The target is a DinI family protein: MRVEIMIDKEQKISQATLEALETELYRNLTPLYPKTAIRIRKGSANGIELTGLKLDEDKQRVMEIMQQVWEDDSWLH

The starting binder is a nanobody of 115 residues: QLQLVESGGGLVQAGGSMRLSCAASRNLLFSIVGWHRQAPGKQRELVAKISLFIANYADSVKGRFTISRDNTKNTVYLQMNSLKVEDTAVYYCAARLLLSREDYWGQGTQVTVSS

Structure prediction before any mutation:
Amino acid sequence: MRVEIMIDKEQKISQATLEALETELYRNLTPLYPKTAIRIRKGSANGIELTGLKLDEDKQRVMEIMQQVWEDDSWLH
Amino acid sequence: QLQLVESGGGLVQAGGSMRLSCAASRNLLFSIVGWHRQAPGKQRELVAKISLFIANYADSVKGRFTISRDNTKNTVYLQMNSLKVEDTAVYYCAARLLLSREDYWGQGTQVTVSS
């Protein structure tokens, strides 16, 4: 499974925050999906892409995990 | 910094449909975007929200309302079908930017459902 995330550079999100997001995503995804690869980069717009999952059930589970990571403030400074 | 402008409200007969739009000055992908409503004399209530991939609905609107997001237009929609008089309220768009922890609200749009 691969997760590609683009952060709009105009949002002024710190590199430390992006590294914390990457770490938290790995921590929550690799117990279920050991071959997870995550790439976070800055660019001209916000974007996200999930690839390498064939089952709708797996897609749903990954999306729920990612949503919880985004909504959970405990891993932010 | 983030501006939210609601549109699409107005008068509609019961059983009818209406689509609200929330236009944002920036892409909302990494935001929780919600539609809230406040009827006269009542507290504001969450109606629907959409976060990264998943939408959630209040029980009172499940099966009738659909929230969606178009990131190319920086717009979130609320499609309201099978409208009832009790859906009459001011509808507010709100966004929480997750990575920066900032909250933003629109000014509201009136929805009036007549019998």
């Amino acid at each position: 499974m691969r997760v590609e995330i683009m952060i709009d550079k105009e949002q002024k999100i710190s590199q430390a925050t992006l590294e914390a997001l990457e770490t938290e995503l790995y921590r929550n995804l690799t117990p279920l999906y050991p071959k997870t690869a995550i790439r976070i980069r800055k660019g001209s717009a916000n974007g996200i892409e999930l690839t390498g999952l064939k089952l709708d059930e797996d897609k749903q589970r990954v999306m729920e995990i990612m949503q919880q990571v985004w909504e959970d403030d405990s891993w932010l400074h | 910094q983030l501006q939210l402008v609601e549109s699409g409200g107005g008068l509609v007969q019961a059983g009818g449909s209406m689509r609200l739009s929330c236009a944002a000055s920036r892409n909302l992908l990494f935001s929780i975007v919600g539609w809230h409503r406040q009827a006269p004399g009542k507290q504001r209530e969450l109606v629907a929200k959409i976060s990264l991939f998943i939408a959630n609905y209040a029980d009172s609107v499940k099966g009738r309302f659909t929230i969606s997001r178009d990131n190319t237009k920086n717009t979130v929609y609320l499609q309201m079908n099978s409208l009832k008089v009790e859906d009459t309220a001011v509808y507010y768009c709100a966004a929480r930017l997750l990575l920066s922890r900032e909250d933003y609200w629109g000014q509201g749009t009136q929805v009036t459902v007549s019998s």

The site combines the target's strand residues I5, I7, G47 and I48, a helix bearing M63, M66, Q67, W70 and E71, and loop residues including N46, D73 and L76. The binder's CDR1 loop lies mainly against the strands, CDR2 against the helix, and CDR3 around W70 and the target's C-terminal loop. Numbering runs sequentially along each chain and follows no antibody scheme. All structures here are computed, and every verdict on binding is a prediction drawn from them rather than a measurement. Each mutant is made from the best design so far, called the parent, and compared with it.

## Mutant 1: L29Y+F30Y+F53K

The binder's L29 rests on target N46, G47 and I48, its F30 on target I5, I7, N46, I48 and W70, and its F53 on target I48, M63 and M66. Checked in silico, L29Y+F30Y+F53K looks like a wash, and the parent stays. Y30 adds hydrogen bonds to the target backbone at M6 and G47, while Y29 loses touch with I48 and K53 finds no steady partner. Gains and losses may cancel, or each edit may matter little.

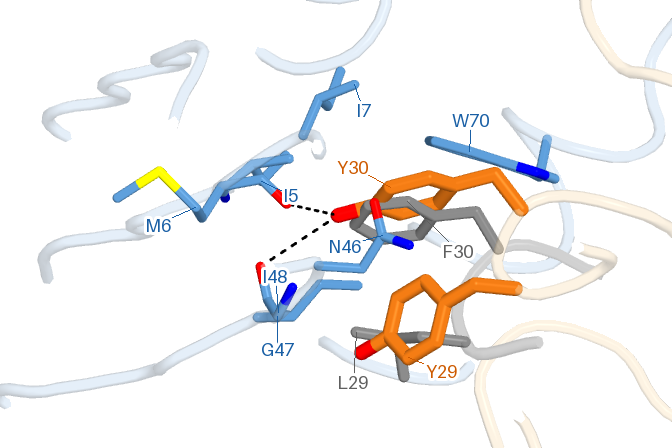
F30Y and L29Y near target M6, N46, G47 and W70, with old side chains in gray, new ones in orange and target residues in blue. Throughout, dashed lines are the polar contacts of just the one model drawn; the description keeps to bonds found in a majority of the models.

## Mutant 2: I32H+S51H+L52W

The binder's I32 touches target E71, S51 meets target Q67 and hydrogen-bonds to E71, and L52 sits against target I48, M66 and W70. The I32H+S51H+L52W variant is expected to bind less tightly than the parent. It cannot be placed reliably on the target, perhaps because three new rings crowd the helix.

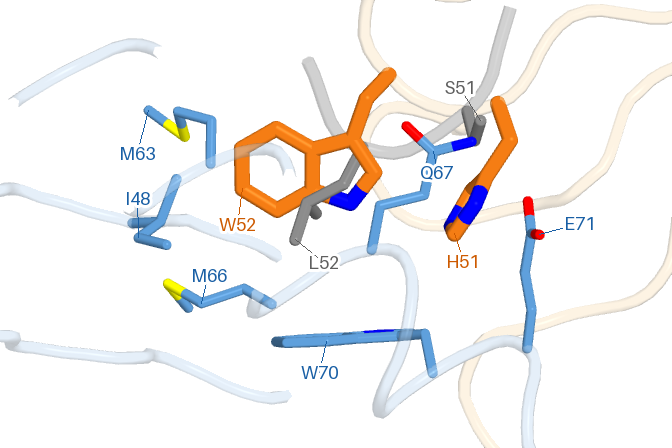
L52W and S51H beside target I48, M66, Q67, W70 and E71.

## Mutant 3: N27Q

The binder's N27 leans on target N46. As a result of N27Q, predicted affinity is neither gained nor lost, and the edit is not kept. The longer amide retains the contact and reaches the backbone of N46 with a hydrogen bond, which may do little more than replace a bond to water.

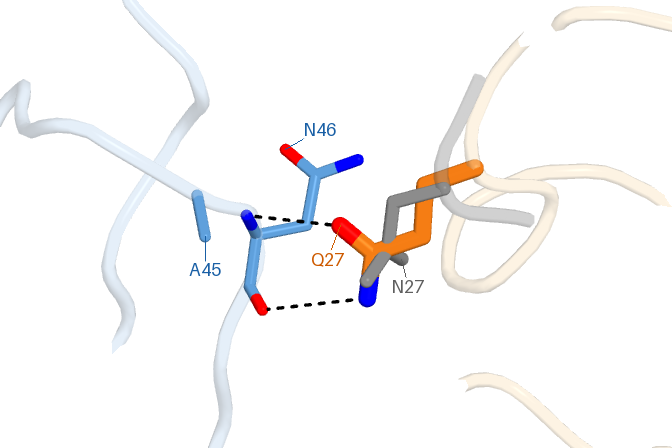
N27Q beside target A45 and N46.

## Mutant 4: R26W+N27F+R101Q

The binder's R26 grazes target E10 and Q11, and N27 touches target N46. Its R101 lies against target L76 and holds D73 through a salt bridge and a hydrogen bond to the backbone. Against the parent, R26W+N27F+R101Q likely loses on predicted binding. No dependable arrangement emerges. Removing positive charge near acidic target residues is a plausible cost, although the two added aromatics could also contribute.

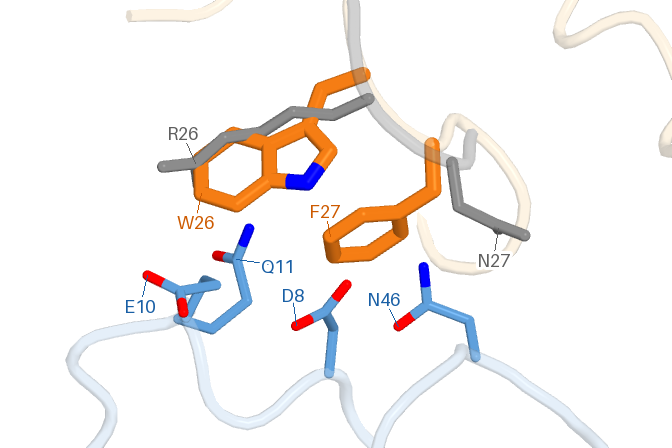
N27F and R26W with target D8, E10, Q11 and N46.

## Mutant 5: I32Y

The binder's I32 lies against E71 on the target helix. In the model, I32Y amounts to no change from the parent, which is retained. Y32 makes no lasting contact with the target, suggesting that the isoleucine contact contributes little.

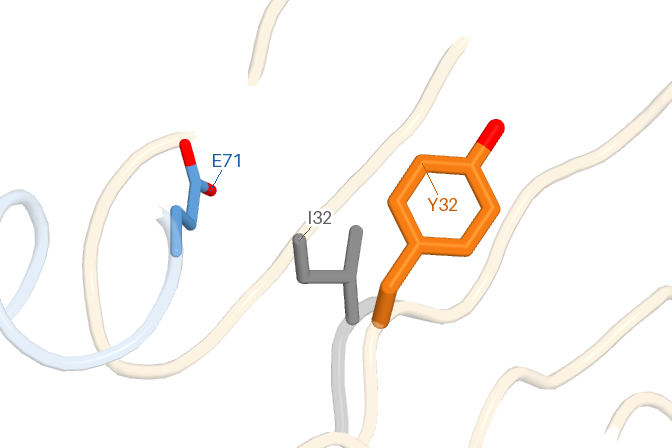
I32Y next to target E71.

## Mutant 6: S51T+L99G

The binder's S51 touches target Q67 and hydrogen-bonds to E71, while L99 rests on target I13. The predicted outcome of S51T+L99G is an improvement in binding, and this mutant becomes the parent.

T51 keeps the bond to E71, fits against Q67, W70 and E71, and adds a backbone hydrogen bond to Q67. G99 only brushes the target. Elsewhere, binder F30 gains a backbone hydrogen bond to target W70, and binder R96 loses its salt bridge to target D73. Threonine's extra methyl probably fills space while preserving the hydroxyl, but the glycine may share the credit.

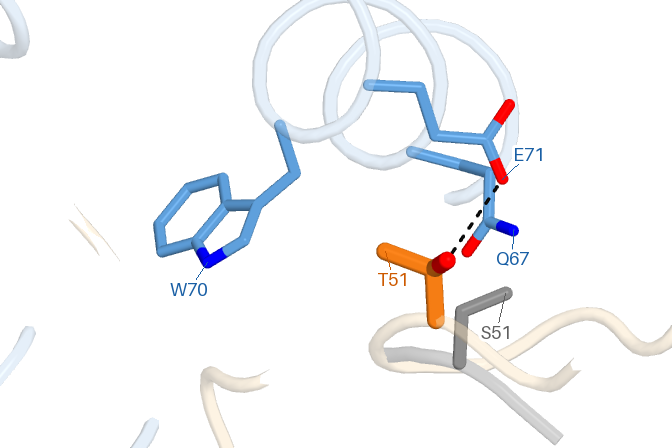
S51T against target Q67, W70 and E71.

## Mutant 7: T51S+F53K

The binder's T51 contacts target Q67, W70 and E71, and F53 covers target I48, M63 and M66. Checked in silico, T51S+F53K looks like a downgrade. The modelled complex is too uncertain to yield contacts. Since F53K is tolerated in mutant 1, the lost threonine methyl is a reasonable suspect, though neither edit is tested alone.

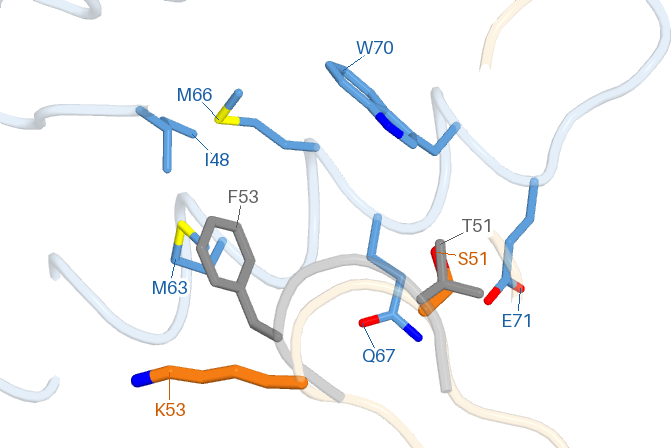
T51S and F53K with target I48, M63, M66, Q67, W70 and E71.

## Mutant 8: F53E

Besides covering that hydrophobic patch, the binder's F53 makes a backbone hydrogen bond to target Q67. The F53E variant is predicted to bind about as well as the parent and is not carried forward. E53 has no stable contact, and binder T51 and I54 lose their backbone bonds to Q67, while binder N56 gains a hydrogen bond to it. The contacts do not readily explain the tie, but the ring appears dispensable.

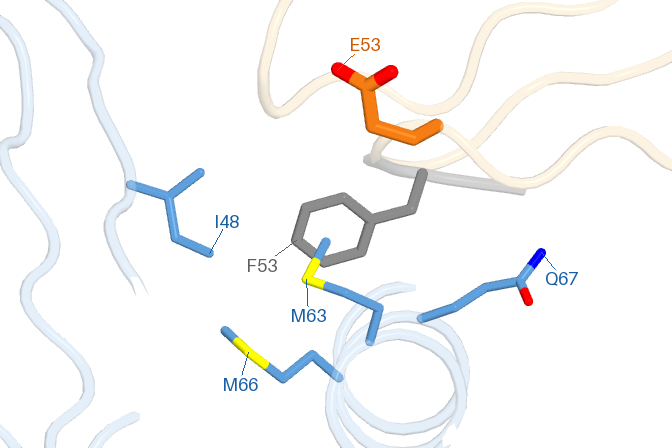
F53E near target I48, M63, M66 and Q67.

## Mutant 9: L52W+L98W+G99W

The binder's L52 sits on target M66 and W70, L98 nestles among target I13, W70 and W75, and G99 skims target T17 and L76. As a result of L52W+L98W+G99W, a great deal of predicted affinity is lost. The model settles on no clear binding mode. Both leucines adjoin W70, where there may be too little room for indole rings.

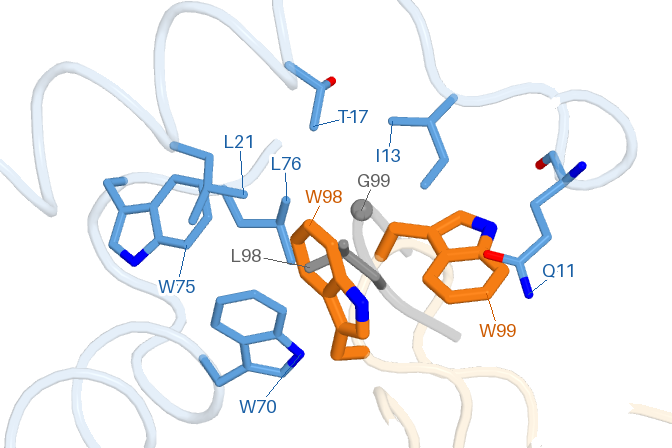
L98W and G99W among target I13, T17, W70, W75 and L76.

## Mutant 10: T51Q

The binder's T51 touches target W70 and hydrogen-bonds to Q67 and E71. Against the parent, T51Q likely loses on modelled binding. The new contacts cannot be trusted, but the single edit ties the loss to this position. Glutamine can also form hydrogen bonds, so its length is the probable difficulty this close to the helix.

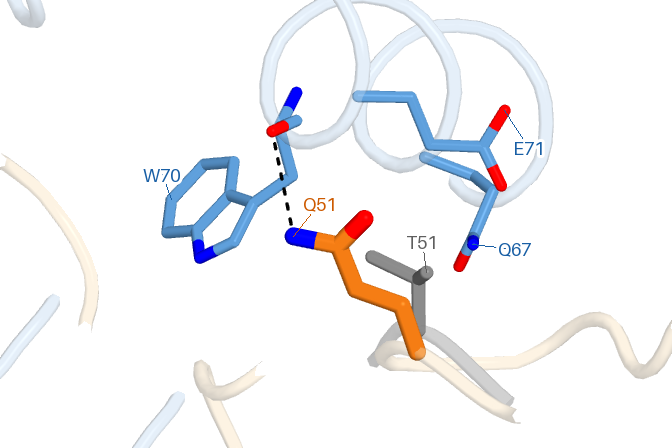
T51Q beside target Q67, W70 and E71.

## Mutant 11: L52R+R96N+L98I

The binder's L52 and L98 both lie against target W70, while R96 is only just in reach of target D73. In the model, L52R+R96N+L98I is a large regression from the parent. No reliable complex results. Placing arginine's charge against hydrophobic M66 and W70 of the target is a likely penalty, though it cannot be separated from the other edits.

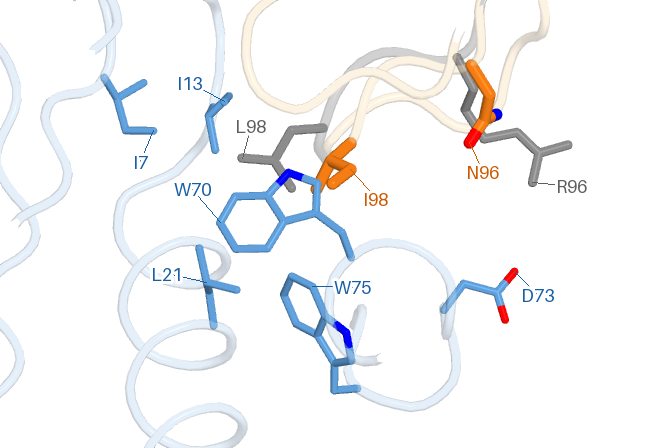
L98I and R96N, with the mutant laid onto the parent's pose, near target I13, W70, D73 and W75.

## Mutant 12: N27S+K49T+I54N

The binder's N27 hydrogen-bonds to target N46, K49 forms a salt bridge with target E71, and I54 lies along target E64 and Q67. The predicted outcome of N27S+K49T+I54N is a large loss of binding. The binder's placement becomes uncertain. Giving up a charge pair and a nonpolar contact together could loosen its hold on the helix.

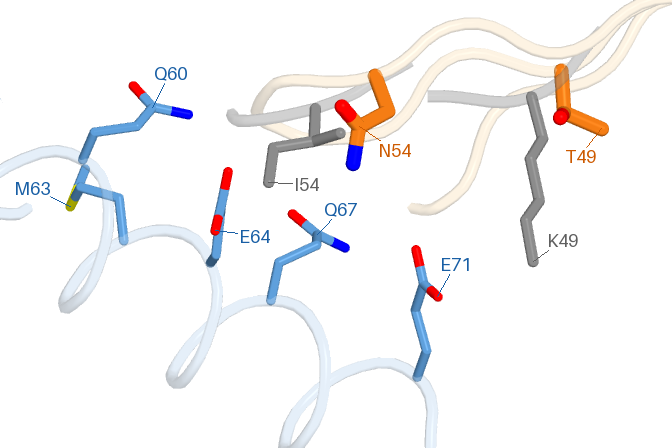
I54N and K49T with target M63, E64, Q67 and E71.

## Mutant 13: F30W+L52W+I54R

The binder's F30 spans the target's strands and W70, L52 meets target M66 and W70, and I54 touches target E64 and Q67. Checked in silico, F30W+L52W+I54R looks like a step down. There is no convincing fit to inspect. Every mutant containing L52W so far fares worse, which suggests crowding, although other edits always accompany it.

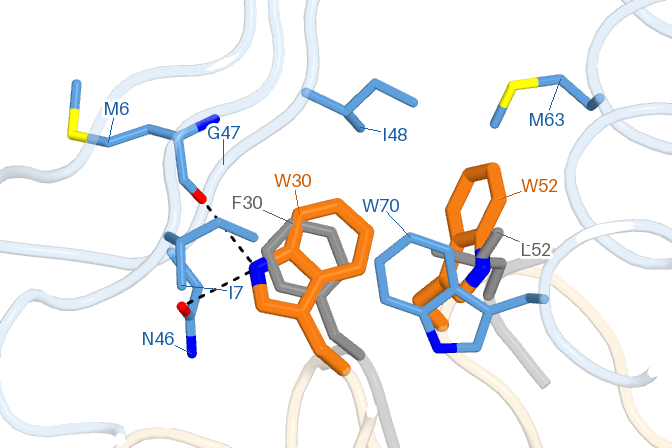
F30W and L52W near target I7, N46, I48, M63 and W70.

## Mutant 14: L29Y

The binder's L29 rests on target N46 and G47. The L29Y variant is predicted to bind far more tightly than the parent and takes its place.

Y29 keeps both contacts and hydrogen-bonds to the backbone of target I48. Binder L52 also regains contact with I48, while binder T51 and F53 lose backbone bonds to target Q67. A flat ring probably suits the surface at G47, which has no side chain, and brings a hydroxyl to the strand. The same edit is part of the tie in mutant 1, where this bond is absent and both the parent and the accompanying edits differ, so its benefit seems to depend on context.

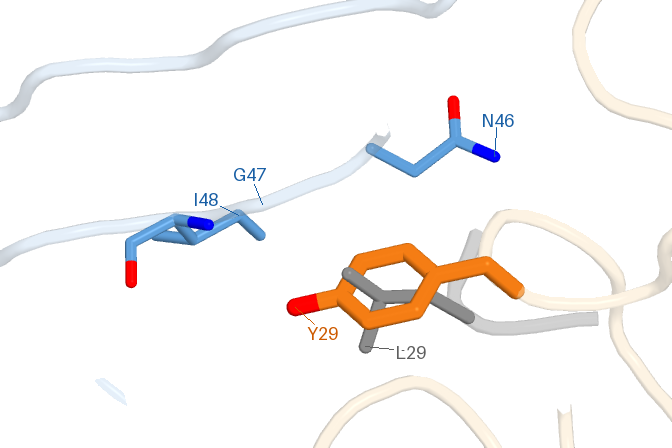
L29Y against target N46, G47 and I48.

## Mutant 15: I54H+S100W+R101A

The binder's I54 contacts target E64 and Q67, and S100 brushes target L76. Its R101 pairs with target D73, touches L76 and hydrogen-bonds to H77. As a result of I54H+S100W+R101A, computed affinity falls sharply. The complex is poorly defined. Alanine cannot replace arginine's polar bonds to the target's tail, a likely cost, though either new ring might also clash.

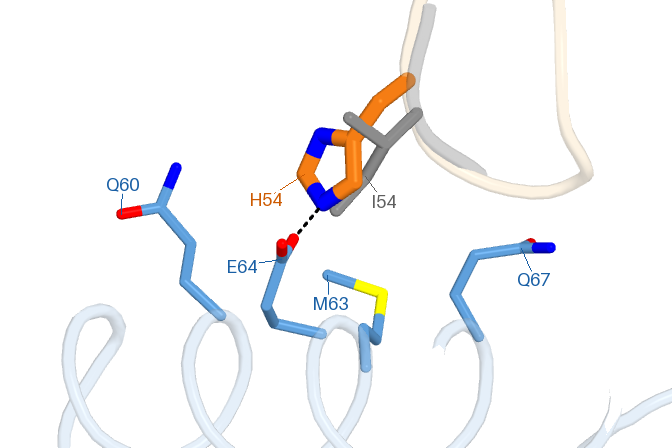
I54H beside target Q60, M63, E64 and Q67.

## Mutant 16: N27H

The binder's N27 hydrogen-bonds to target N46. Against the parent, N27H likely loses on predicted binding. H27 makes only glancing contact with target D8, E10, Q11 and N46, and binder Y29 loses its bond to target I48. Given the earlier tolerance of glutamine, an amide seems to meet N46 in a way that the imidazole ring does not.

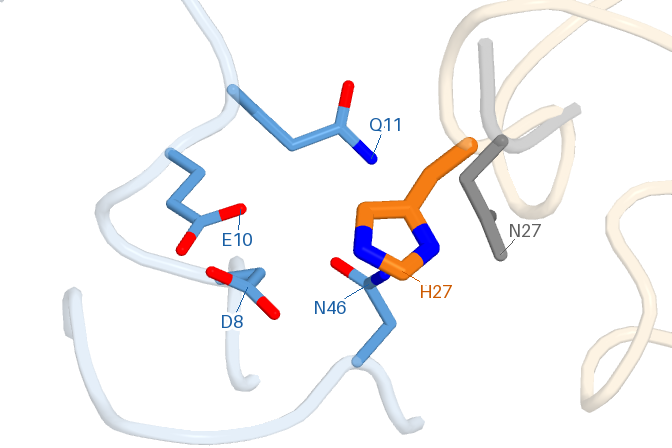
N27H with target D8, E10, Q11 and N46.

## Mutant 17: F30Y+A55P+L97E

The binder's F30 sits among target I5, I7, N46, I48 and W70, whereas its A55 and L97 have no steady partners on the target. In the model, F30Y+A55P+L97E improves on the parent, and all three edits are carried forward.

Y30 preserves the ring's contacts and adds hydrogen bonds to the target backbone at M6 and G47, as in mutant 1. These are the most visible explanation, but that earlier mutant only ties, and P55 and E97 could act indirectly despite still lacking steady target contacts.

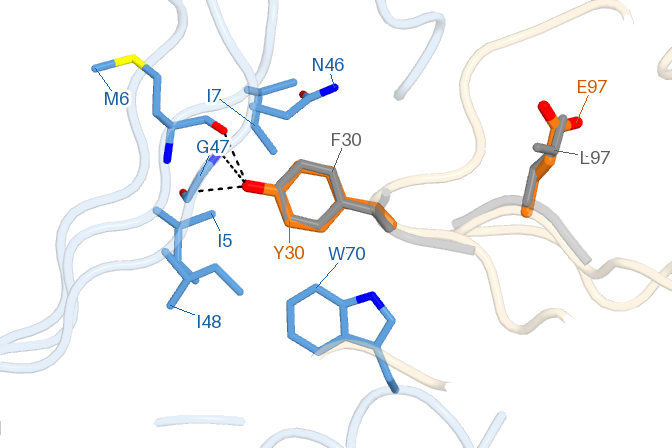
F30Y and L97E, shown with target I5, M6, I7, G47, I48 and W70.

## Mutant 18: I54L

The binder's I54 now touches target M63 and Q67, with a backbone hydrogen bond to the latter. The predicted outcome of I54L is no change in binding, so the parent stays. L54 reproduces these contacts, suggesting that either branching pattern fits here.

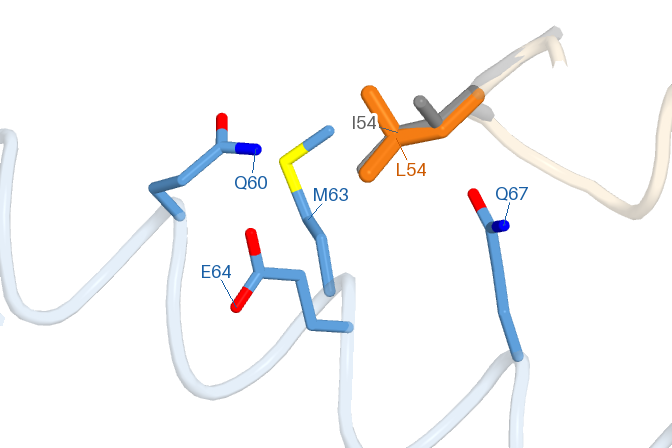
I54L beside target Q60, M63, E64 and Q67.

## What the target wants from a binder

The best design is mutant 17, which carries L29Y+F30Y+S51T+A55P+L97E+L99G and is predicted to bind far better than the starting nanobody, through a confidently modelled interface.

Its sequence is: QLQLVESGGGLVQAGGSMRLSCAASRNLYYSIVGWHRQAPGKQRELVAKITLFIPNYADSVKGRFTISRDNTKNTVYLQMNSLKVEDTAVYYCAARELGSREDYWGQGTQVTVSS

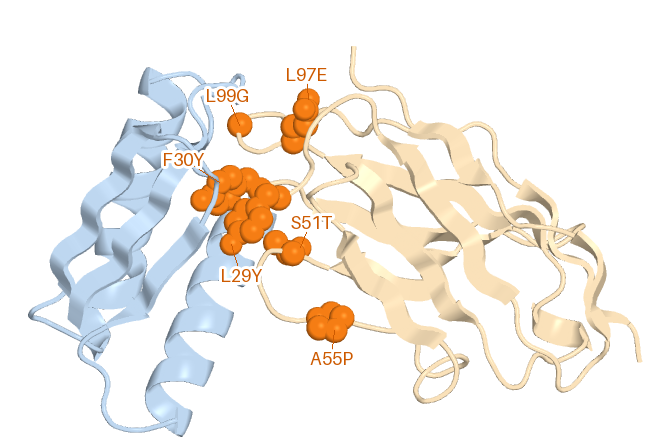
The whole final complex, with the target in pale blue, the binder in pale orange and side chains that differ from the start as orange spheres.

Along the target's strands, the predictions favor tyrosines at binder positions 29 and 30, offering rings for packing and hydroxyls for the backbone. Y29 has the only gain traced to a single edit, although its bond to target I48 is absent from the final model, so that bond may not be the whole reason. Binder position 27 does best with an amide facing target N46.

At the helix, the predictions favor a small hydroxyl-bearing residue at binder position 51, with threonine in the best design, and leucines at 52 and 98 against target W70. Binder position 54 accepts isoleucine or leucine. Positive charges at binder K49 and R101 complement target E71 and D73. Support for those charges and for L52 and L98 comes only from contacts and combined edits. Binder positions 32 and 53 appear more forgiving.

The predictions argue against glutamine at binder position 51 and histidine at 27. Less certainly, they also disfavor bulk or charge at 52, several new tryptophans around target W70, and removal of the charges at binder positions 49 and 101.